Student: The target is the small subunit of an actinomycete NADH-dependent nitrite reductase, or possibly one domain of it.

Target: MTVLNDVQVWTTACAYDRLIPGRGVGVLLDDGTQAALFRLDDGSVHAVGNIDPFSGAAVLSRGIVGDRGGRATVQSPLLKQAFALDDGSCLDDPRVSVPVYQVRVTPEGEIQIAA

Starting minibinder: SNRVDFPGDPPADLRFVQEVQGFLRRLHKKDPERQKKEGEDALEYIKKYKGDDHLDLIQLLEDFLKQFQ

This is the structural model for those sequences.
């Protein structure tokens, strides 16, 4: 059911080399999705929702990238809650999560996001 | 096409400031005493994160918070 209605559309965000390891950028997708896109020190890329559910502000792209228990995280710059970049879960409140978006790097070195 | 907000780019930094201001305004409306504390904490956090990328942001937030004194 959902497979037929959830055709993945990959859109280009930016060149991979535009990202600074350990930092994020905000991405507003054509469909209105607000994403936060991160490049980690190990070279991997991750995209999560940019809206911090505790403050209501679209600020997670400006958060502090870190690690808790071997999981990469981003900590909100406003209210300090941390979200795991792998599944979007809030490490400080198990009832709260942010969306996670698929990302890839093309052979041409462009980062693409599927929302 | 997609819009990408790189830190240090003035339109991107302004949008970030507007998000922080929106949060603080909503908090002020509901709990003005807490708004001052959370505004000061947000500024401290942003300065600690990477002040060089956010110098204009810090000034704008400081000016914004003065209106709630």
């Amino acid at each position: 059911m959902t497979v037929l209605n959830d055709v993945q559309v990959w859109t280009t965000a930016c060149a991979y080399d535009r990202l600074i390891p350990g930092r994020g950028v905000g991405v507003l997708l054509d469909d209105g999705t607000q994403a936060a896109l991160f490049r980690l020190d190990d070279g991997s890329v991750h995209a999560v929702g940019n809206i911090d559910p505790f403050s209501g502000a679209a600020v997670l792209s400006r958060g502090i990238v870190g690690d808790r228990g071997g999981r990469a995280t981003v900590q909100s710059p406003l209210l300090k809650q941390a979200f795991a970049l792998d599944d979007g879960s809030c490490l400080d409140d198990p009832r709260v999560s942010v969306p996670v978006y698929q990302v890839r790097v093309t052979p041409e070195g462009e980062i693409q996001i599927a929302a | 096409s997609n819009r990408v907000d790189f830190p240090g780019d003035p339109p991107a930094d302004l949008r970030f400031v507007q998000e922080v201001q929106g949060f603080l305004r909503r908090l002020h409306k509901k709990d003005p005493e807490r708004q001052k504390k959370e505004g000061e904490d947000a500024l401290e956090y942003i300065k600690k994160y990477k002040g060089d990328d956010h110098l204009d942001l810090i000034q704008l937030l400081e000016d914004f918070l003065k209106q709630f004194q």

Where is the site?

Tutor: The binder's short strand pairs with the target strand spanning Val25 to Leu29, while its helices cover target loops around Ser55, Arg62 and Leu78. All structures and binding outcomes here are computed, not measured. Each round is compared with the parent, the best design so far.

Student: Classify the predicted effect of R26W/H54E on binding.

Tutor: Increased, making this the parent. Binder position 26 loses its hydrogen bond to target Ser55, and Glu54 has no steady partner. Binder Glu38 now meets target Leu79, but the contacts don't clearly explain the gain.

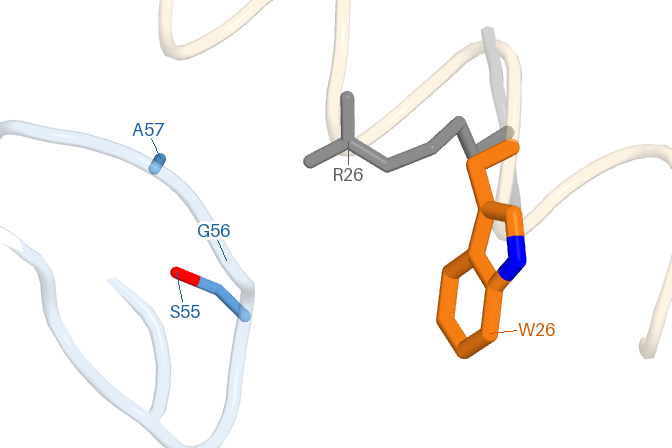
R26W near target Ser55, with the old side chain gray, the new orange and target residues blue. Dashes in these pictures mark polar contacts in a single prediction; the text counts only contacts that most of the models share.

Student: What affinity change is expected for N2H/R3Y/F23Y?

Tutor: A decrease. Binder His2 lacks asparagine's hydrogen bond to target Asp30, and Tyr23 loses target Leu78, perhaps because a hydroxyl suits that greasy patch poorly. Binder Tyr3 keeps the strand pairing.

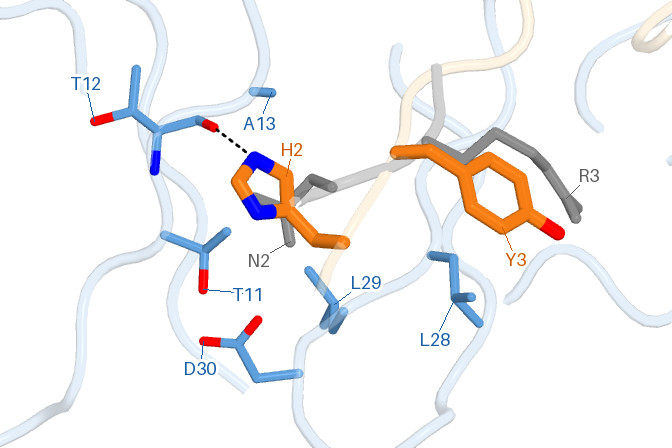
N2H and R3Y near target Thr12, Leu28 and Asp30.

Student: Is P7D/E19V/R34V predicted to bind more tightly or more loosely?

Tutor: Much more loosely, with no reliable placement. In the parent, binder Pro7 rests against target Arg62, and Glu19 hydrogen-bonds to the backbone of target Ala58, which valine's side chain cannot do.

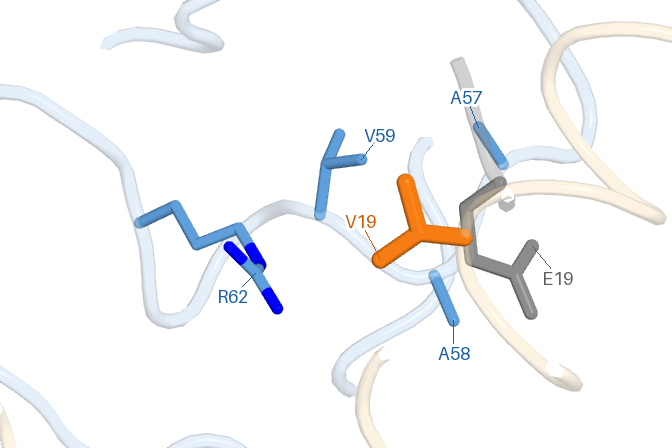
E19V near target Ala58 and Val59.

Student: Assess whether A12S/E19N/Y49F damages modelled binding.

Tutor: It does, badly. The binder's bonds from position 12 to target Arg62 and from 19 to Ala58 disappear, and Phe49 leaves target Ile64. Asparagine may be too short to replace glutamate.

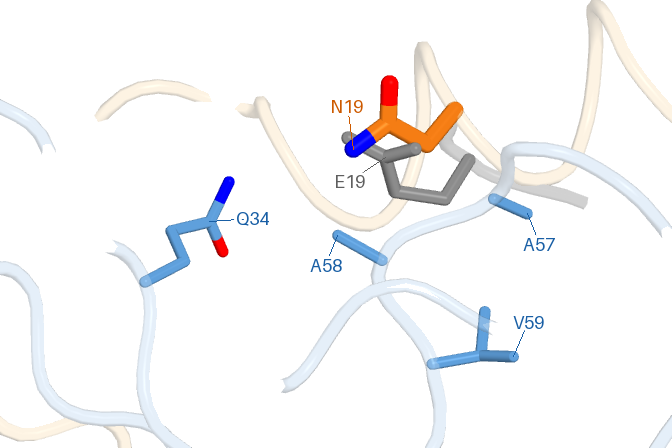
E19N near target Ala57 and Ala58.

Student: How would you classify R3K/Q35F/F68Y?

Tutor: Predicted binding increases, and all three mutations carry forward. Binder Lys3 preserves the backbone pairing with target Leu28, while Phe35 and Tyr68 make no lasting target contact, so the cause is unclear.

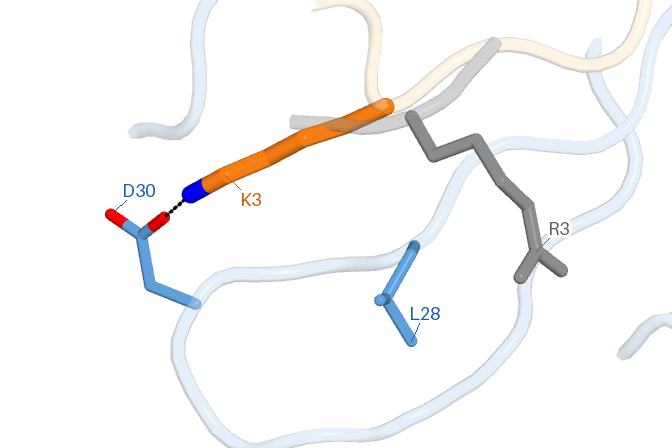
R3K near target Leu28 and Asp30.

Student: What is expected of affinity with D5L/L57Y?

Tutor: A large decrease, with the pose uncertain. Binder Asp5 pairs with target Gly26 through backbone atoms, which leucine also has, and binder Leu57 only grazes the target. Those contacts leave the drop unexplained.

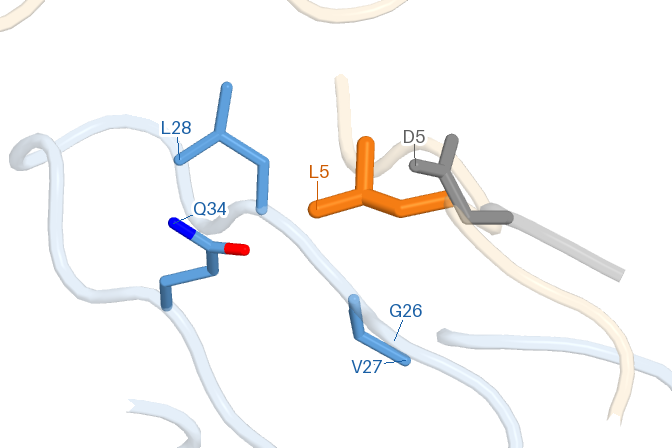
D5L near target Gly26 and Val27.

Student: Does F6Q/P7Q/E19F bind more tightly in the model?

Tutor: Far more loosely, without a dependable pose. The binder gives up the Phe6 ring lying against target Cys14, Arg18 and Val25, along with Pro7's rigidity and Glu19's hydrogen-bonding group. Any could matter.

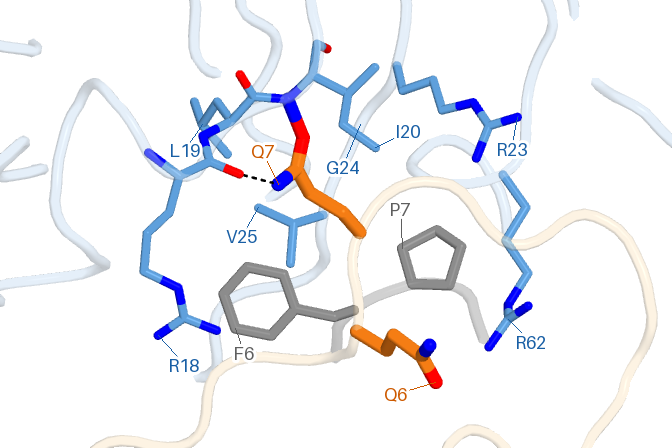
F6Q and P7Q near target Arg18, Val25 and Arg62.

Student: Does W26R/K50I/E62K damage predicted binding?

Tutor: No, it improves, giving a new parent. Restored binder Arg26 again bonds to target Ser55's backbone, and binder Asn2 regains bonds to target Thr12 and Asp30. Binder Ile50 and Lys62 have no steady target contact, though they could contribute indirectly.

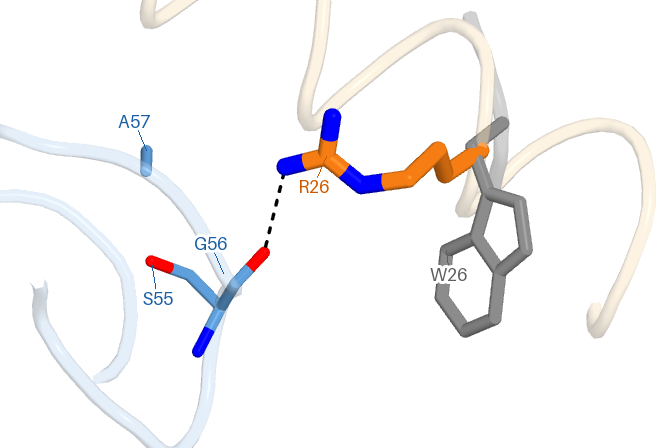
W26R near target Ser55.

Student: Classify the computed effect of F16L/F23Q/Y49D.

Tutor: Greatly decreased binding. Binder Leu16 loses target Val59 and Pro77, and Gln23 loses target Leu79. Binder Asp49 forms salt bridges with target Arg23 and Arg62, but these apparently cannot compensate for the missing rings.

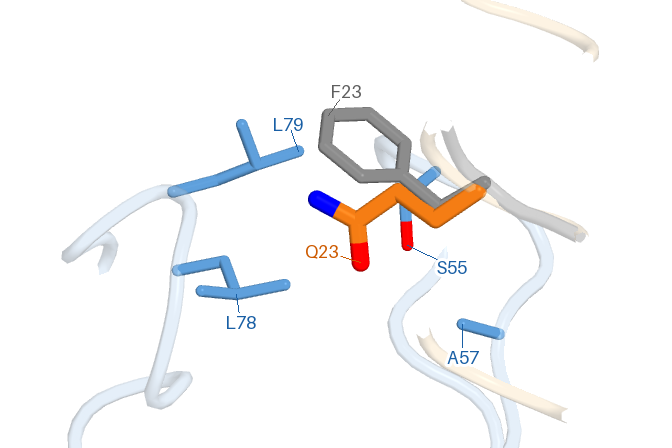
F23Q near target Ser55, Leu78 and Leu79.

Student: What affinity change is expected for A12M/Y49R?

Tutor: A steep decrease. Binder Met12 loses alanine's backbone bond to target Arg62. Binder Tyr49 lies against target Arg23 and Arg62, but its replacement leaves both, plausibly through charge repulsion.

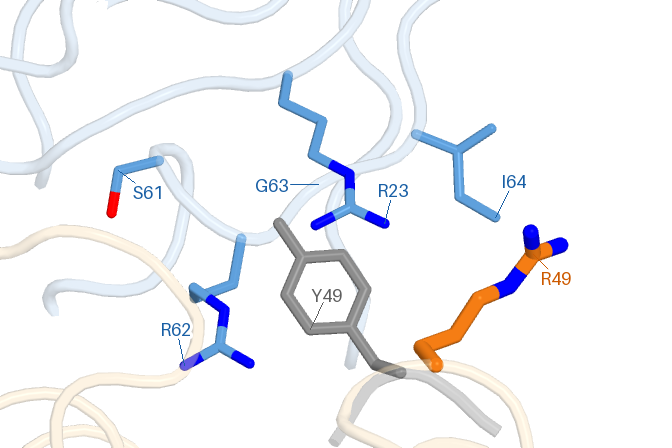
Y49R near target Arg23, Arg62 and Ile64.

Student: Is F16E/E19R/F23L predicted to be tighter or looser?

Tutor: Much looser, with no trustworthy pose. A charge replaces the binder ring covering target Val59 and Pro77, another ring goes, and position 19 reverses charge, probably disrupting the first helix's binding face.

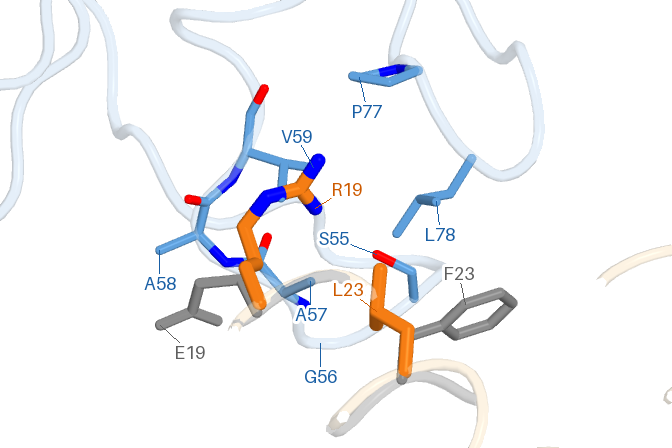
E19R and F23L laid onto the parent's pose, near target Ala58 and Leu78.

Student: Assess whether S1P/V4A/Y49L harms modelled binding.

Tutor: It does; binding suffers. Binder Ala4 no longer reaches target Ala13 or Val27, Leu49 loses target Arg23, and binder Asn2 loses its hydrogen bonds. The smaller side chains may leave gaps.

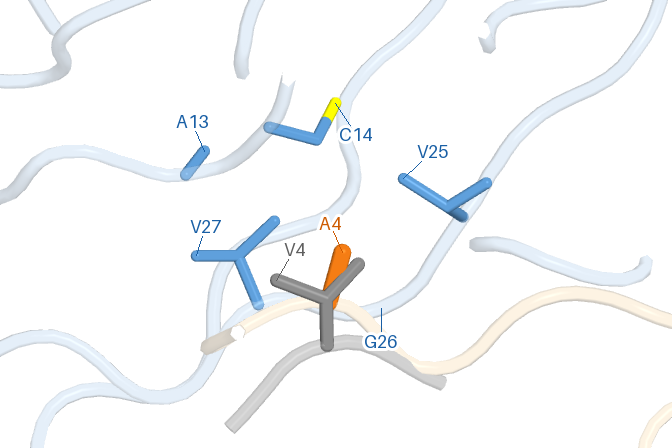
V4A near target Ala13, Val25 and Val27.

Student: How does N2K/R34I/Y45D classify?

Tutor: As a large predicted decrease. Binder Lys2 loses asparagine's hold. Binder Asp45 gains a salt bridge with target Lys80, but gives up tyrosine's packing against target Ile64 and Pro77 and its bond to Arg62's backbone.

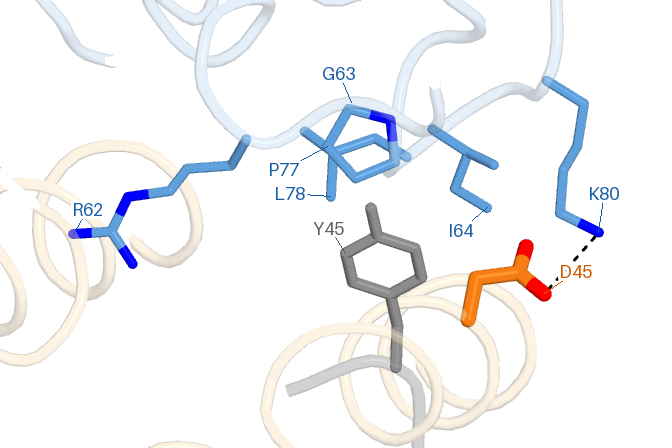
Y45D near target Ile64, Pro77 and Lys80.

Student: What is the expected change for V4I/F16I/Y45F?

Tutor: A large drop in affinity. Binder Ile4 keeps valine's partners, so suspicion falls elsewhere: Ile16 loses target Val59 and Pro77, and Phe45, lacking the hydroxyl, loses the bond to target Arg62.

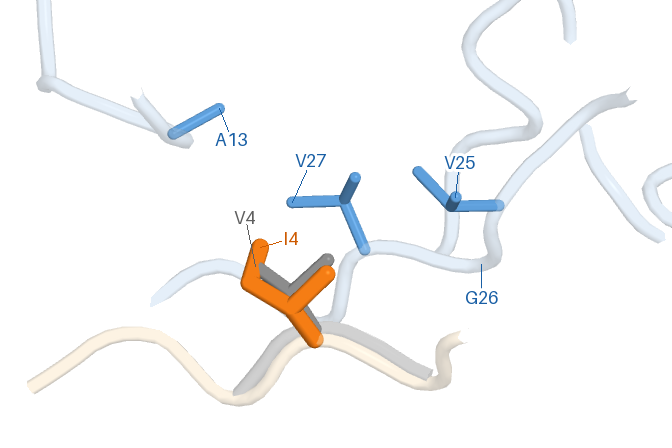
V4I near target Ala13, Val25 and Val27.

Student: Does F6I/D13W/R34K bind more tightly or loosely in the model?

Tutor: Far more loosely. Binder Ile6 keeps target Arg18 but loses Cys14 and Val25. Binder Trp13 still touches target Arg62 but cannot form aspartate's salt bridge. Both losses could contribute.

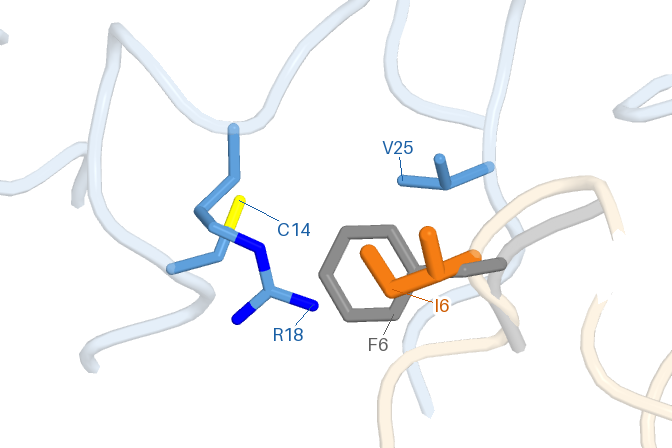
F6I near target Cys14, Arg18 and Val25.

Student: Does E19Q/F23M damage predicted binding?

Tutor: Yes, severely. Binder Gln19 preserves glutamate's contacts, whereas Met23 loses target Leu79. That suggests the ring matters, although removing the charge at 19 could also hurt.

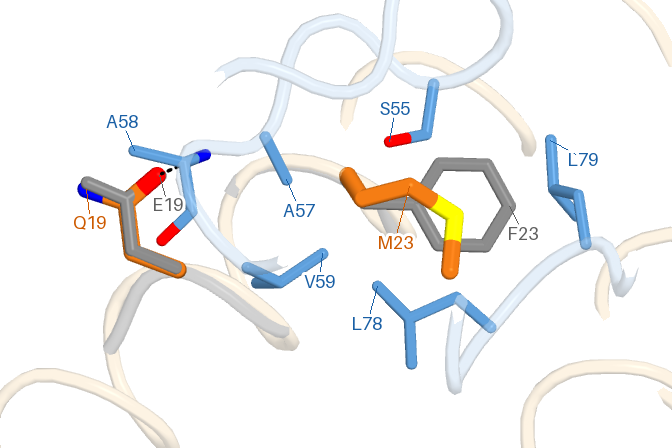
E19Q and F23M near target Ala58, Leu78 and Leu79.

Student: Classify the computed effect of K3I/A12Q/F23L.

Tutor: Sharply decreased binding. Binder Ile3 abandons the pairing with target Leu28 for Cys14 and Val25, suggesting a shifted strand. Binder Leu23 misses target Leu79, while Gln12 keeps its backbone bond.

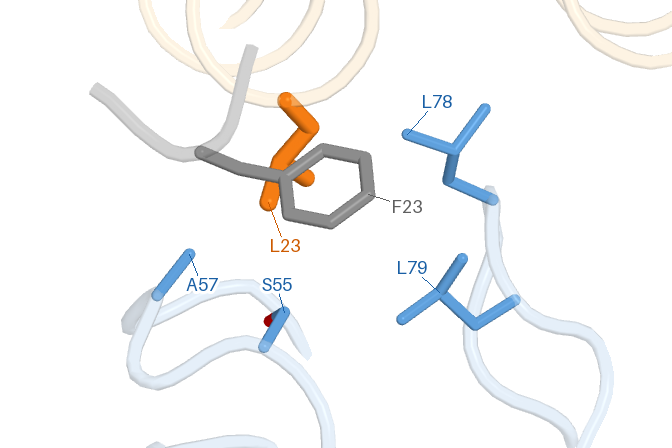
F23L near target Ser55, Leu78 and Leu79.

Student: What affinity change is expected for F16D/F23H/R26Q?

Tutor: A large decrease, and no convincing placement. Both phenylalanines on the binder's first helix turn polar, probably a poor match for target Val59, Pro77 and Leu78.

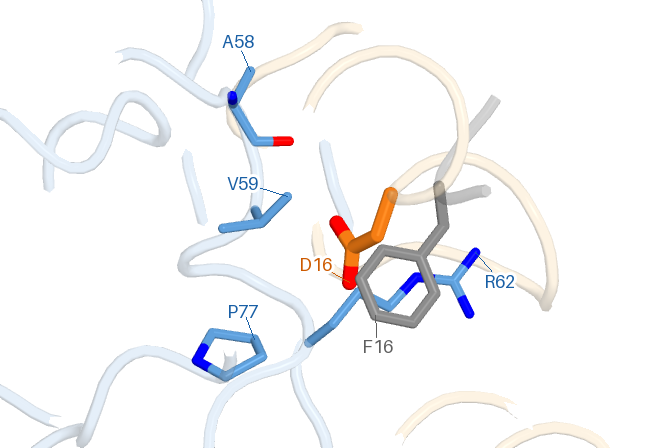
F16D laid onto the parent's pose, near target Val59, Arg62 and Pro77.

Student: Is F6H/A12M/F23L predicted to bind more tightly or loosely?

Tutor: Much more loosely, with the pose unresolved. The binder loses phenylalanines at both ends of the site and adds bulk near target Arg62; their effects cannot be separated.

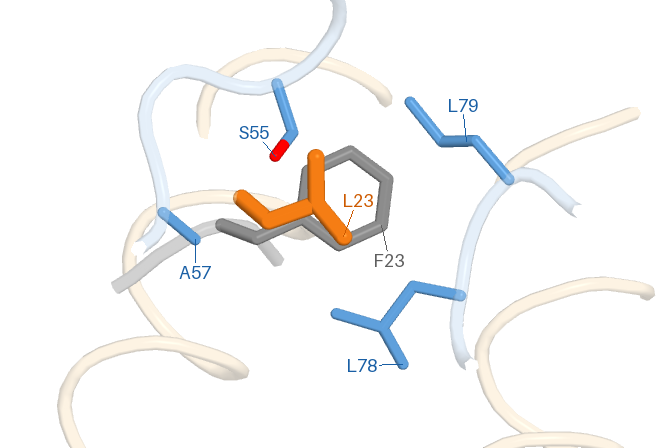
F23L near target Ser55, Leu78 and Leu79.

Student: Which design comes out best?

Tutor: The parent from round eight, carrying R3K/Q35F/K50I/H54E/E62K/F68Y. It has a confident interface and is predicted to bind far better than the start, though only Lys3 among those changes steadily touches the target.

Final design: SNKVDFPGDPPADLRFVQEVQGFLRRLHKKDPERFKKEGEDALEYIKKYIGDDELDLIQLLKDFLKQYQ

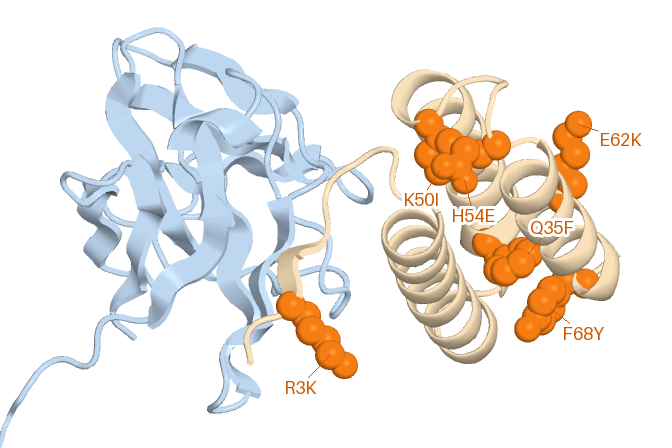
The final complex, target pale blue and binder pale orange, with side chains changed from the start as orange spheres.

Student: What does this target want from a binder?

Tutor: The predictions favor a strand paired with target Gly26 and Leu28, with hydrogen-bonding Asn2, a branched hydrophobic residue at binder position 4, and Phe6 against target Val25. Around target Arg62, they favor binder Pro7, small Ala12, acidic Asp13 and aromatic Tyr49.

Binder Phe16 should cover target Val59 and Pro77, Phe23 should span target Leu78 and Leu79, and Tyr45 should supply both ring and hydroxyl. Long polar side chains, binder Glu19 and Arg26, reach the backbone of target Ala58 and Ser55.

Avoid shrinking those rings, trading them for salt bridges, or placing positive charge beside the target's arginines. Because the mutations come in groups, each preference remains an inference.